Nanobody variants against a DUF6984 domain-containing protein

Target, a DUF6984 domain-containing protein from Bacteroidota: MAERREVREEELVLVKHLIQLGGENPSDFELPMMVDDYENAVMGSINFTEPEKSPYKGDIVQVVYRDVDRVPVVITLTKNENNEILDMDFWKKDFSKLQQYPKPEDVQIFNNNGLV

Starting nanobody, numbered sequentially along the chain: QVQLVESGGGLVQAGDSLRLSCAASGRTSGVLGYGWFRQAPGKERERVASISYLFGSIDYADSVKGRFTISRDNAKRTLYLQMNTLKPEDTAVYYCAAVERNDKWYWGQGTQVTVSS

Predicted structure:
């Protein structure tokens, strides 16, 4: 079980941007300063609120950007039933290692119908 | 929760073909993609081929495009890698992988492929 670490500034900036893109107010969420980056993670996913505290409720937003190798990465921000930010889940199209973390201006709303 | 077992590796000559298999067992309903990776001595593990259900896509490393084909038999819960026109530089331990949400990876034990010149 990986230990939690301090959240990085680029992660905080991104999650606040994603909350706003999802139509919610970042000030309505208390963002934890300690995150779990899943020790063996490859694509950049992190957990803000421990899953056992409250169950997954739904996605706030999905966005997409292209990594520096031009491979698309979908990012899903989720919340639990207590309306706390749960995960920021990264999914790189070809499962290769995430090479560059996105800036807020790099992402746009992901409109995949899920059946491509 | 997902267990992966590779088979089909071995010693072959350059130009030969080989098919790797990866049997998946356990709870696979949460798996969002599968892939084949390889690691040659002294090198980092690299992605060879992948199936992503989120994107509905198959991707290959440039070094294997046109020679290798990834596929999956859902009824058998088995992932395949058909490797044609093998080269000595394809020599590596090949790993099957499954990926769930939040960067949760499951790996097989690996199967050795050795291609002699």
């Amino acid at each position: 079980m990986a230990e939690r670490r301090e959240v990085r500034e680029e992660e905080l900036v991104l999650v606040k941007h994603l909350i706003q893109l999802g139509g919610e107010n970042p000030s309505d969420f208390e963002l934890p300063m300690m995150v779990d980056d899943y020790e063996n993670a490859v694509m950049g996913s992190i957990n803000f609120t421990e899953p056992e505290k409250s169950p997954y409720k739904g996605d706030i937003v999905q966005v997409v950007y292209r990594d520096v190798d031009r491979v698309p990465v979908v990012i899903t921000l989720t919340k639990n039933e207590n309306n706390e930010i749960l995960d920021m889940d990264f999914w790189k199209k070809d499962f290769s290692k995430l090479q560059q973390y996105p800036k807020p201006e790099d992402v746009q709303i992901f409109n995949n119908n899920g059946l491509v | 929760q997902v267990q992966l077992v590779e088979s089909g590796g071995g010693l072959v000559q350059a130009g030969d073909s080989l098919r790797l298999s990866c049997a998946a067992s356990g709870r696979t309903s949460g798996v969002l993609g599968y892939g084949w990776f390889r690691q040659a001595p002294g090198k980092e593990r690299e992605r060879v081929a992948s199936i992503s259900y989120l994107f509905g896509s198959i991707d290959y490393a440039d070094s294997v495009k046109g020679r290798f084909t990834i596929s999956r038999d859902n009824a058998k819960r088995t992932l395949y890698l058909q490797m044609n026109t093998l080269k000595p530089e394809d020599t590596a331990v090949y790993y099957c992988a499954a990926v769930e949400r939040n960067d949760k990876w499951y790996w097989g034990q690996g199967t050795q492929v050795t291609v002699s010149s």

All structures and shifts in binding described here were computed, not measured.

1. The first variant had valine in place of Phe55, a CDR2 residue that lay against the target's Pro72, Val74, Trp91 and Lys93. Following this change, the nanobody was predicted to bind more weakly than its parent, the starting design. No reliable complex emerged, but valine may have been too small to cover the same patch.

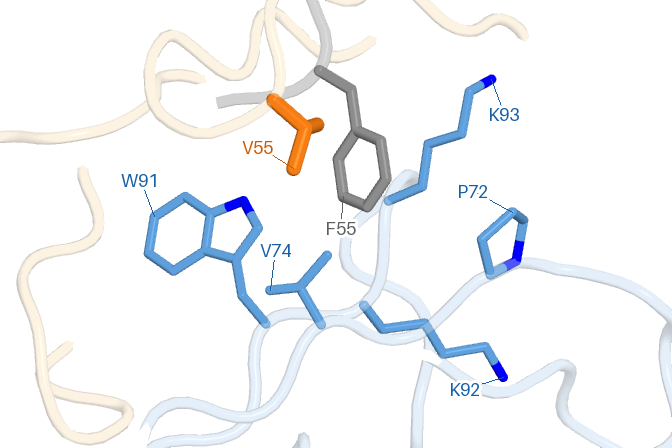
Valine in place of Phe55 near target Pro72, Val74, Trp91 and Lys93, with the old side chain gray, the new one orange and target residues blue. In every panel, a dashed line is a polar contact in that particular model; the description keeps to bonds found in a majority of the models.

2. Threonine went in place of Ser50, which touched target Phe95, and serine in place of Asp59, which touched target Asp94 and formed a salt bridge with Lys93. For this variant, predicted affinity fell relative to the parent. Its binding position was uncertain; losing the charge pair or adding a branch beside Phe95 could have been responsible.

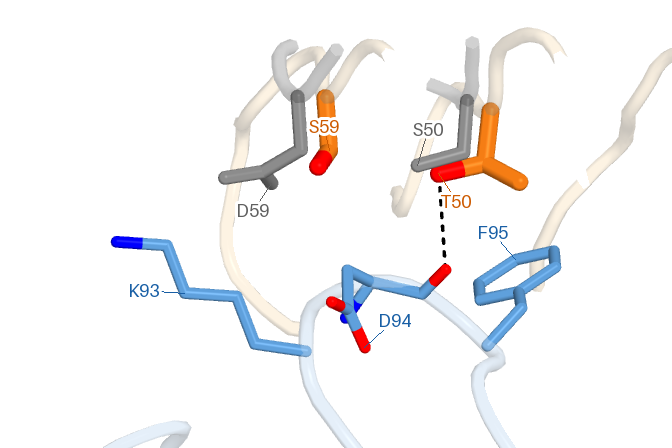
Threonine in place of Ser50 and serine in place of Asp59, with target Lys93, Asp94 and Phe95.

3. CDR3 received isoleucine in place of Val99, which touched target Trp91 and Phe95, and leucine in place of Asn102, which touched target Tyr38 and hydrogen-bonded to Asp87 and Asp89. Once both were in the sequence, computed affinity was far higher, and this variant became the parent. Ile99 kept the same partners. Leu102 lost the bond to Asp87, kept the backbone bond to Asp89 and reached target Ser45. Fuller nonpolar packing probably helped, though neither change was tested alone.

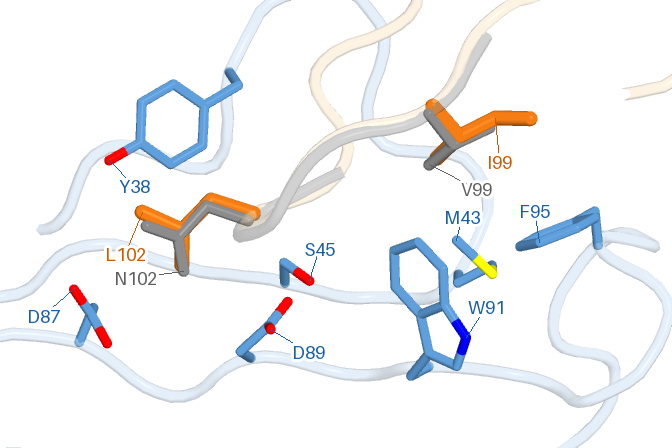
Isoleucine in place of Val99 and leucine in place of Asn102, with target Ser45, Asp87, Asp89, Trp91 and Phe95.

4. Aspartate went in place of Ser52, which hydrogen-bonded to target Trp91 and touched Phe95, and asparagine in place of Leu102, which touched target Tyr38, Ser45, Asp87 and Asp89. With this pair, affinity was expected to hold roughly steady, and the parent was kept. Asp52 preserved serine's contacts, while Asn102 regained the Asp87 bond and left Ser45. Binder Phe55 reached target Phe110, but binder Arg101 lost its salt bridge to Asp89. Gains and losses may have cancelled.

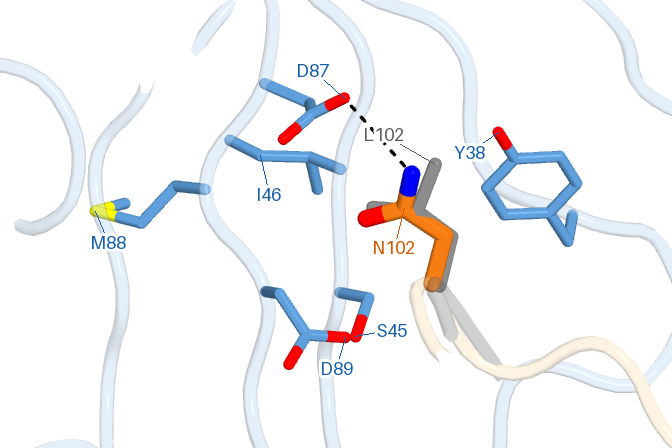
Asparagine in place of Leu102, with target Tyr38, Ser45, Asp87 and Asp89.

5. This variant had isoleucine in place of Phe55, on the patch around target Val74 and Trp91, and tyrosine in place of Asp103, which hydrogen-bonded to the target's loop backbone from Val42 to Ser45. Carrying both, the binder formed a far weaker predicted interaction than the parent. It could not be placed with confidence. Tyrosine probably could not mimic a compact carboxylate accepting backbone hydrogen bonds, and losing the ring at position 55 may have added to the cost.

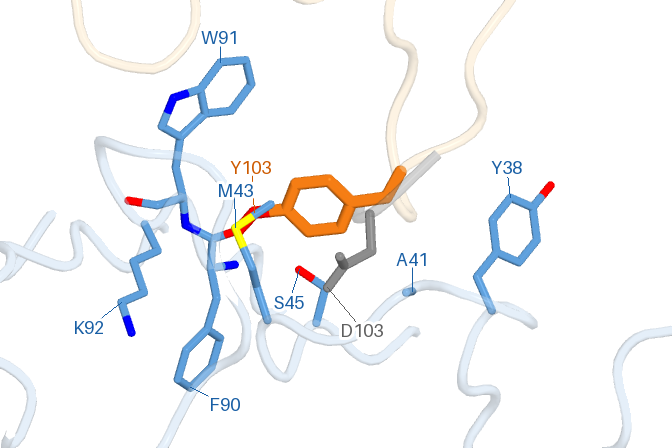
Tyrosine in place of Asp103, with target Ala41, Met43 and Ser45.

6. Asparagine went in place of Ser52, the CDR2 residue bonded to target Trp91 and resting on Phe95. The predicted verdict was improved binding, and this variant became the parent. Asn52 kept those contacts, packed against target Trp91 and Lys93, and hydrogen-bonded to the backbone of Lys92 and Lys93. Its amide likely suited the site because it reaches farther than serine and, unlike aspartate, can donate hydrogen bonds.

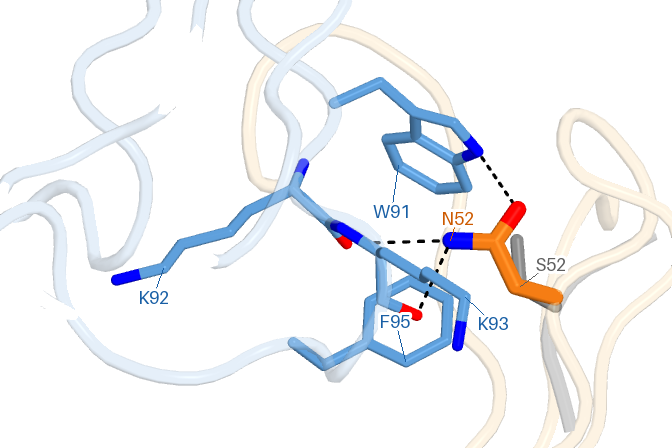
Asparagine in place of Ser52, with target Trp91, Lys92, Lys93 and Phe95.

7. Arginine went in place of Gly33, which grazed target Trp91 and Phe95, and valine in place of Arg101, which formed salt bridges with target Asp87 and Asp89. Following these changes, modelled binding was far weaker. The model settled on no clear arrangement. Arginine may have crowded the aromatic rings, and valine could not pair with the acids.

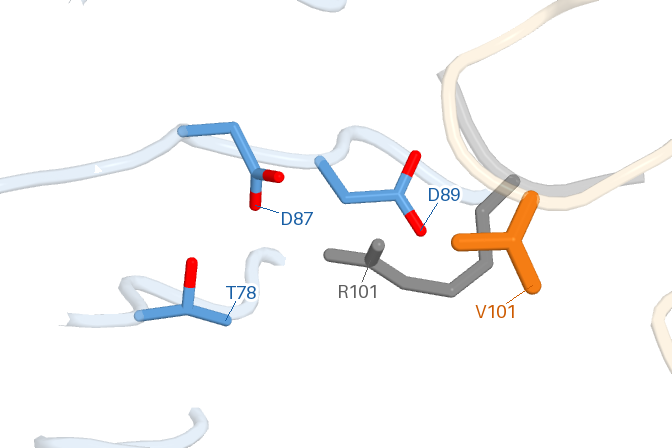
Valine in place of Arg101, overlaid on the parent's pose, with target Thr78, Asp87 and Asp89.

8. Tryptophan went in place of Asn52, bonded to target Trp91, Lys92 and Lys93, and tyrosine in place of Asp103, bonded to the target's Val42–Ser45 loop. For this variant, predicted affinity fell sharply. No dependable structure resulted, but both changes put large rings where small polar groups had met the target's backbone, probably breaking those bonds.

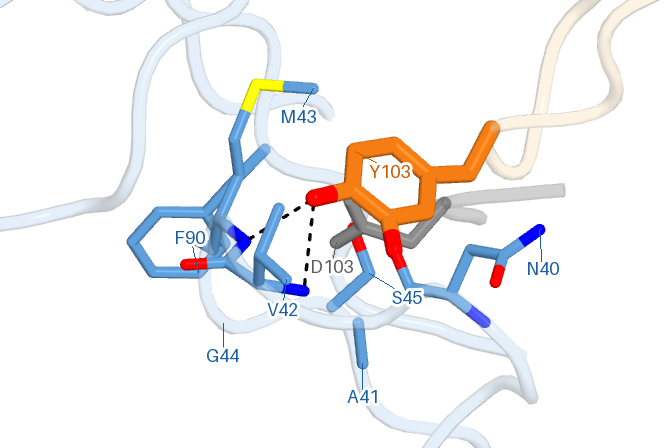
Tyrosine in place of Asp103, with target Val42, Met43, Gly44 and Ser45.

9. CDR1 received serine in place of Gly33, which only brushed target Trp91 and Phe95. Once serine was in the sequence, computed affinity was far lower. Ser33 pressed on both rings and binder Leu102 reached target Tyr38, but binder Ser50 left Phe95, and framework Arg47 lost its salt bridge and hydrogen bond to target Asp94. Even a small side chain here appeared to push neighboring contacts apart.

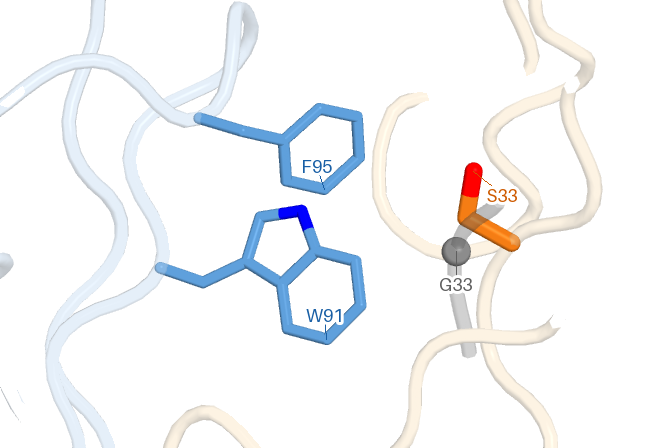
Serine in place of Gly33, with target Trp91 and Phe95.

10. Leucine went in place of Ile51, which hardly reached target Phe95, and arginine in place of Asp103, which held the target's Val42–Ser45 loop. With this pair, affinity was expected to drop steeply. The geometry remained unresolved. A long, positive side chain seemed ill suited to backbone that had accommodated aspartate, although leucine's effect could not be separated.

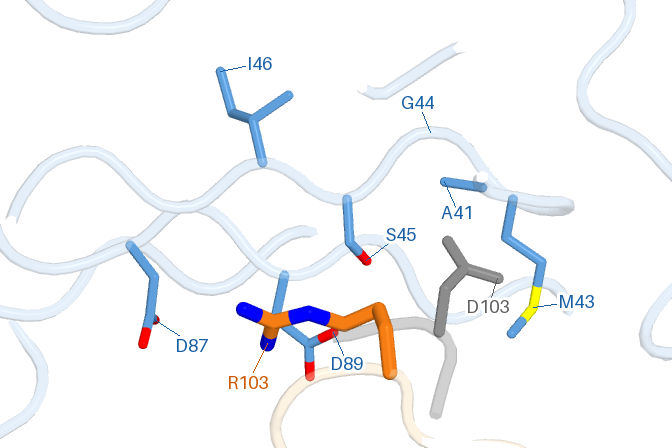
Arginine in place of Asp103, overlaid on the parent's pose, with target Ala41, Met43, Gly44 and Ser45.

11. This variant had phenylalanine in place of Leu54, which touched target Val74 and Trp91, and tyrosine in place of Asp103, at the target's Val42–Ser45 loop. Carrying both, the binder formed a much weaker predicted interaction than the parent. It had no trustworthy placement. Losing Asp103 was again a plausible cause, leaving the effect of Phe54 unknown.

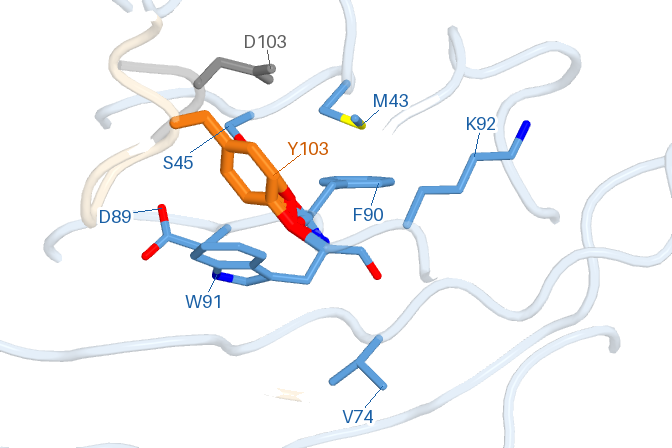
Tyrosine in place of Asp103, with target Met43, Ser45, Asp89 and Trp91.

12. Tyrosine went in place of Asp59, salt-bridged to target Lys93, and isoleucine in place of Arg101, salt-bridged to target Asp87 and Asp89. The predicted verdict was greatly worsened binding. New contacts could not be assigned reliably, but removing complementary charges from both CDR2 and CDR3 was a likely reason.

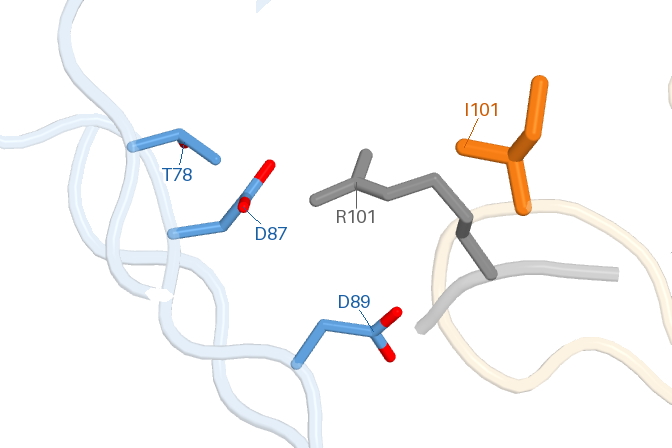
Isoleucine in place of Arg101, overlaid on the parent's pose, with target Thr78, Asp87 and Asp89.

13. Aspartate went in place of Leu32, which rested on target Trp91, and phenylalanine in place of Ile51, which skimmed target Phe95. Following these changes, the nanobody was predicted to bind more strongly, and it became the parent. Asp32 still lay against Trp91, and Phe51 scarcely met Phe95. The contacts did not explain the gain or show which change produced it.

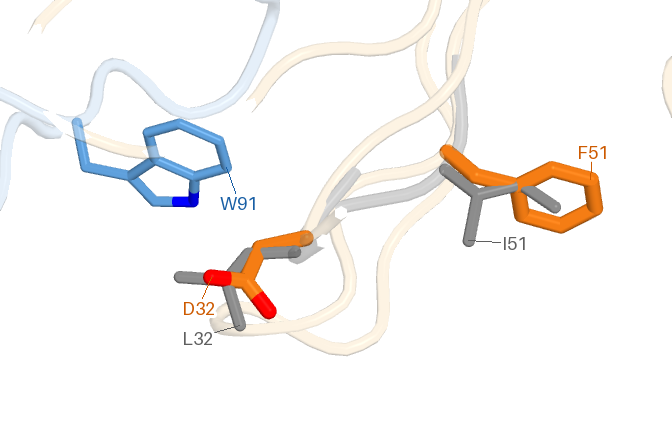
Aspartate in place of Leu32 and phenylalanine in place of Ile51, with target Trp91.

14. Serine went in place of Gly33, at the edge of target Trp91 and Phe95, and isoleucine in place of Leu54, which touched target Val74, Trp91 and Phe110. For this variant, computed affinity fell far below the parent's. Ser33 packed against Trp91 and Phe95, while Ile54 lost Phe110. Binder Phe55 gained target Val73, and binder Arg47 traded its hold on target Asp94 for contact with Phe95. The loss at Asp94 echoed variant 9, suggesting that serine had again disturbed the fit.

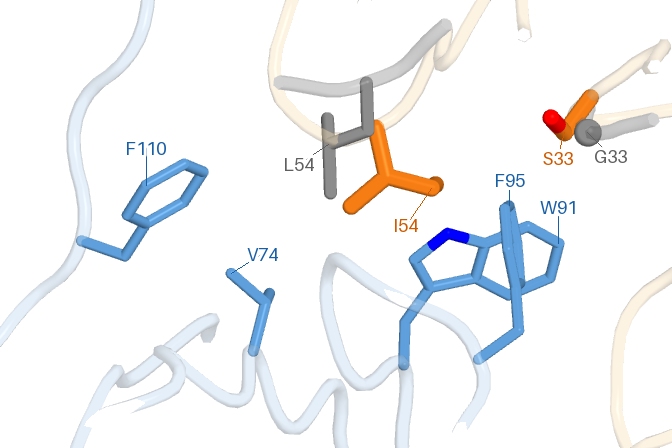
Serine in place of Gly33 and isoleucine in place of Leu54, with target Val74, Trp91, Phe95 and Phe110.

15. CDR3 received methionine in place of Glu100, which grazed target Trp91, and arginine in place of Leu102, which lay against target Asp87 and Asp89. Once both were present, predicted affinity was far lower. Met100 stayed peripheral, while Arg102 kept the backbone bond to Asp89, reached target Tyr38 and Tyr56, and formed a salt bridge with Asp87. These added contacts left the loss unexplained.

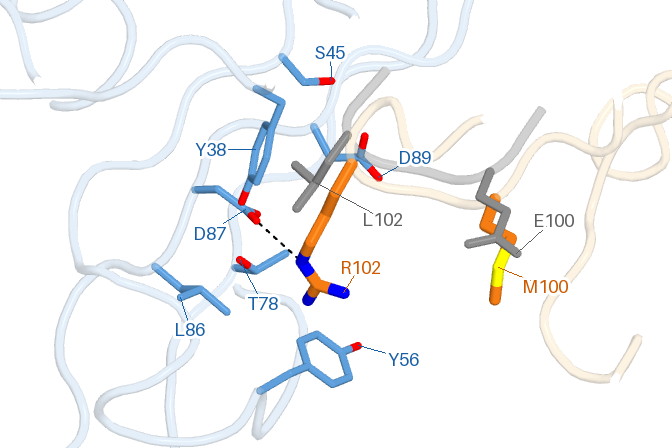
Methionine in place of Glu100 and arginine in place of Leu102, with target Tyr38, Tyr56, Asp87 and Asp89.

16. Tryptophan went in place of Asp59, paired with target Lys93, and lysine in place of Arg101, which paired with target Asp87 and touched Asp89. With these changes, affinity was expected to fall greatly. No convincing complex was obtained. Tryptophan's bulk and lack of charge may have been responsible, or lysine may have been a poor substitute for arginine's broad guanidinium group.

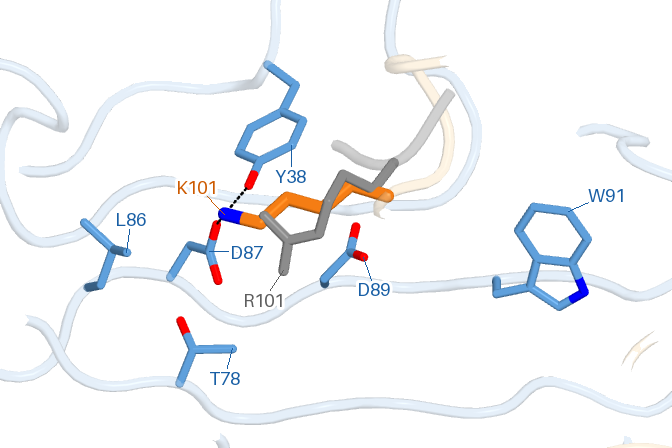
Lysine in place of Arg101, with target Thr78, Asp87, Asp89 and Trp91.

The best design was variant 13, predicted to bind far more strongly than the starting nanobody. It carried Asp32, Phe51, Asn52, Ile99 and Leu102.

Final sequence: QVQLVESGGGLVQAGDSLRLSCAASGRTSGVDGYGWFRQAPGKERERVASFNYLFGSIDYADSVKGRFTISRDNAKRTLYLQMNTLKPEDTAVYYCAAIERLDKWYWGQGTQVTVSS

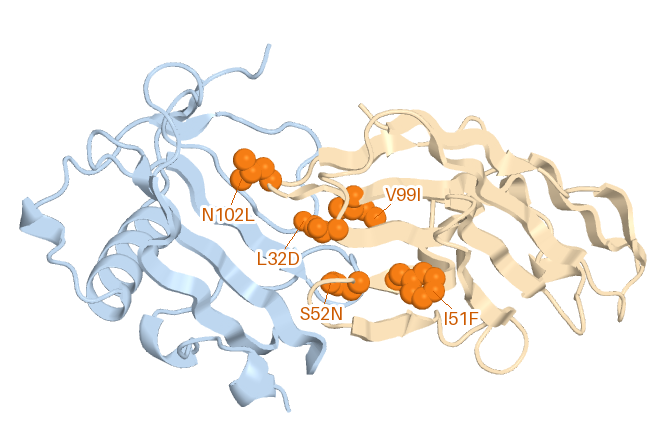
The final complex, with the target pale blue, the binder pale orange and side chains that differ from the start as orange spheres.

Overall, the predictions favored nonpolar cover over target Val74, Trp91 and Phe95, supplied by binder Leu54, Phe55, Ile99 and Trp105, with the ring at position 55 preferred to valine. They also favored compact polar groups facing the target's backbone: binder Asn52 at Lys92 and Lys93, and binder Asp103 at the Val42–Ser45 loop. Complementary charges completed the interface, with binder Arg47, Asp59 and Arg101 meeting target Asp94, Lys93 and Asp87, respectively. Binder position 102 kept its backbone bond to target Asp89 with every side chain tried, and leucine or asparagine both seemed acceptable there.

The predictions argued against adding a side chain at binder Gly33, where serine alone was very costly. They also disfavored every variant that replaced Asp59, Arg101 or Asp103, although each of those carried a second change. Extra contacts did not guarantee better predicted binding, and the clearest single gain came from Asn52, which added hydrogen bonds to the target's backbone while keeping that position's existing partners.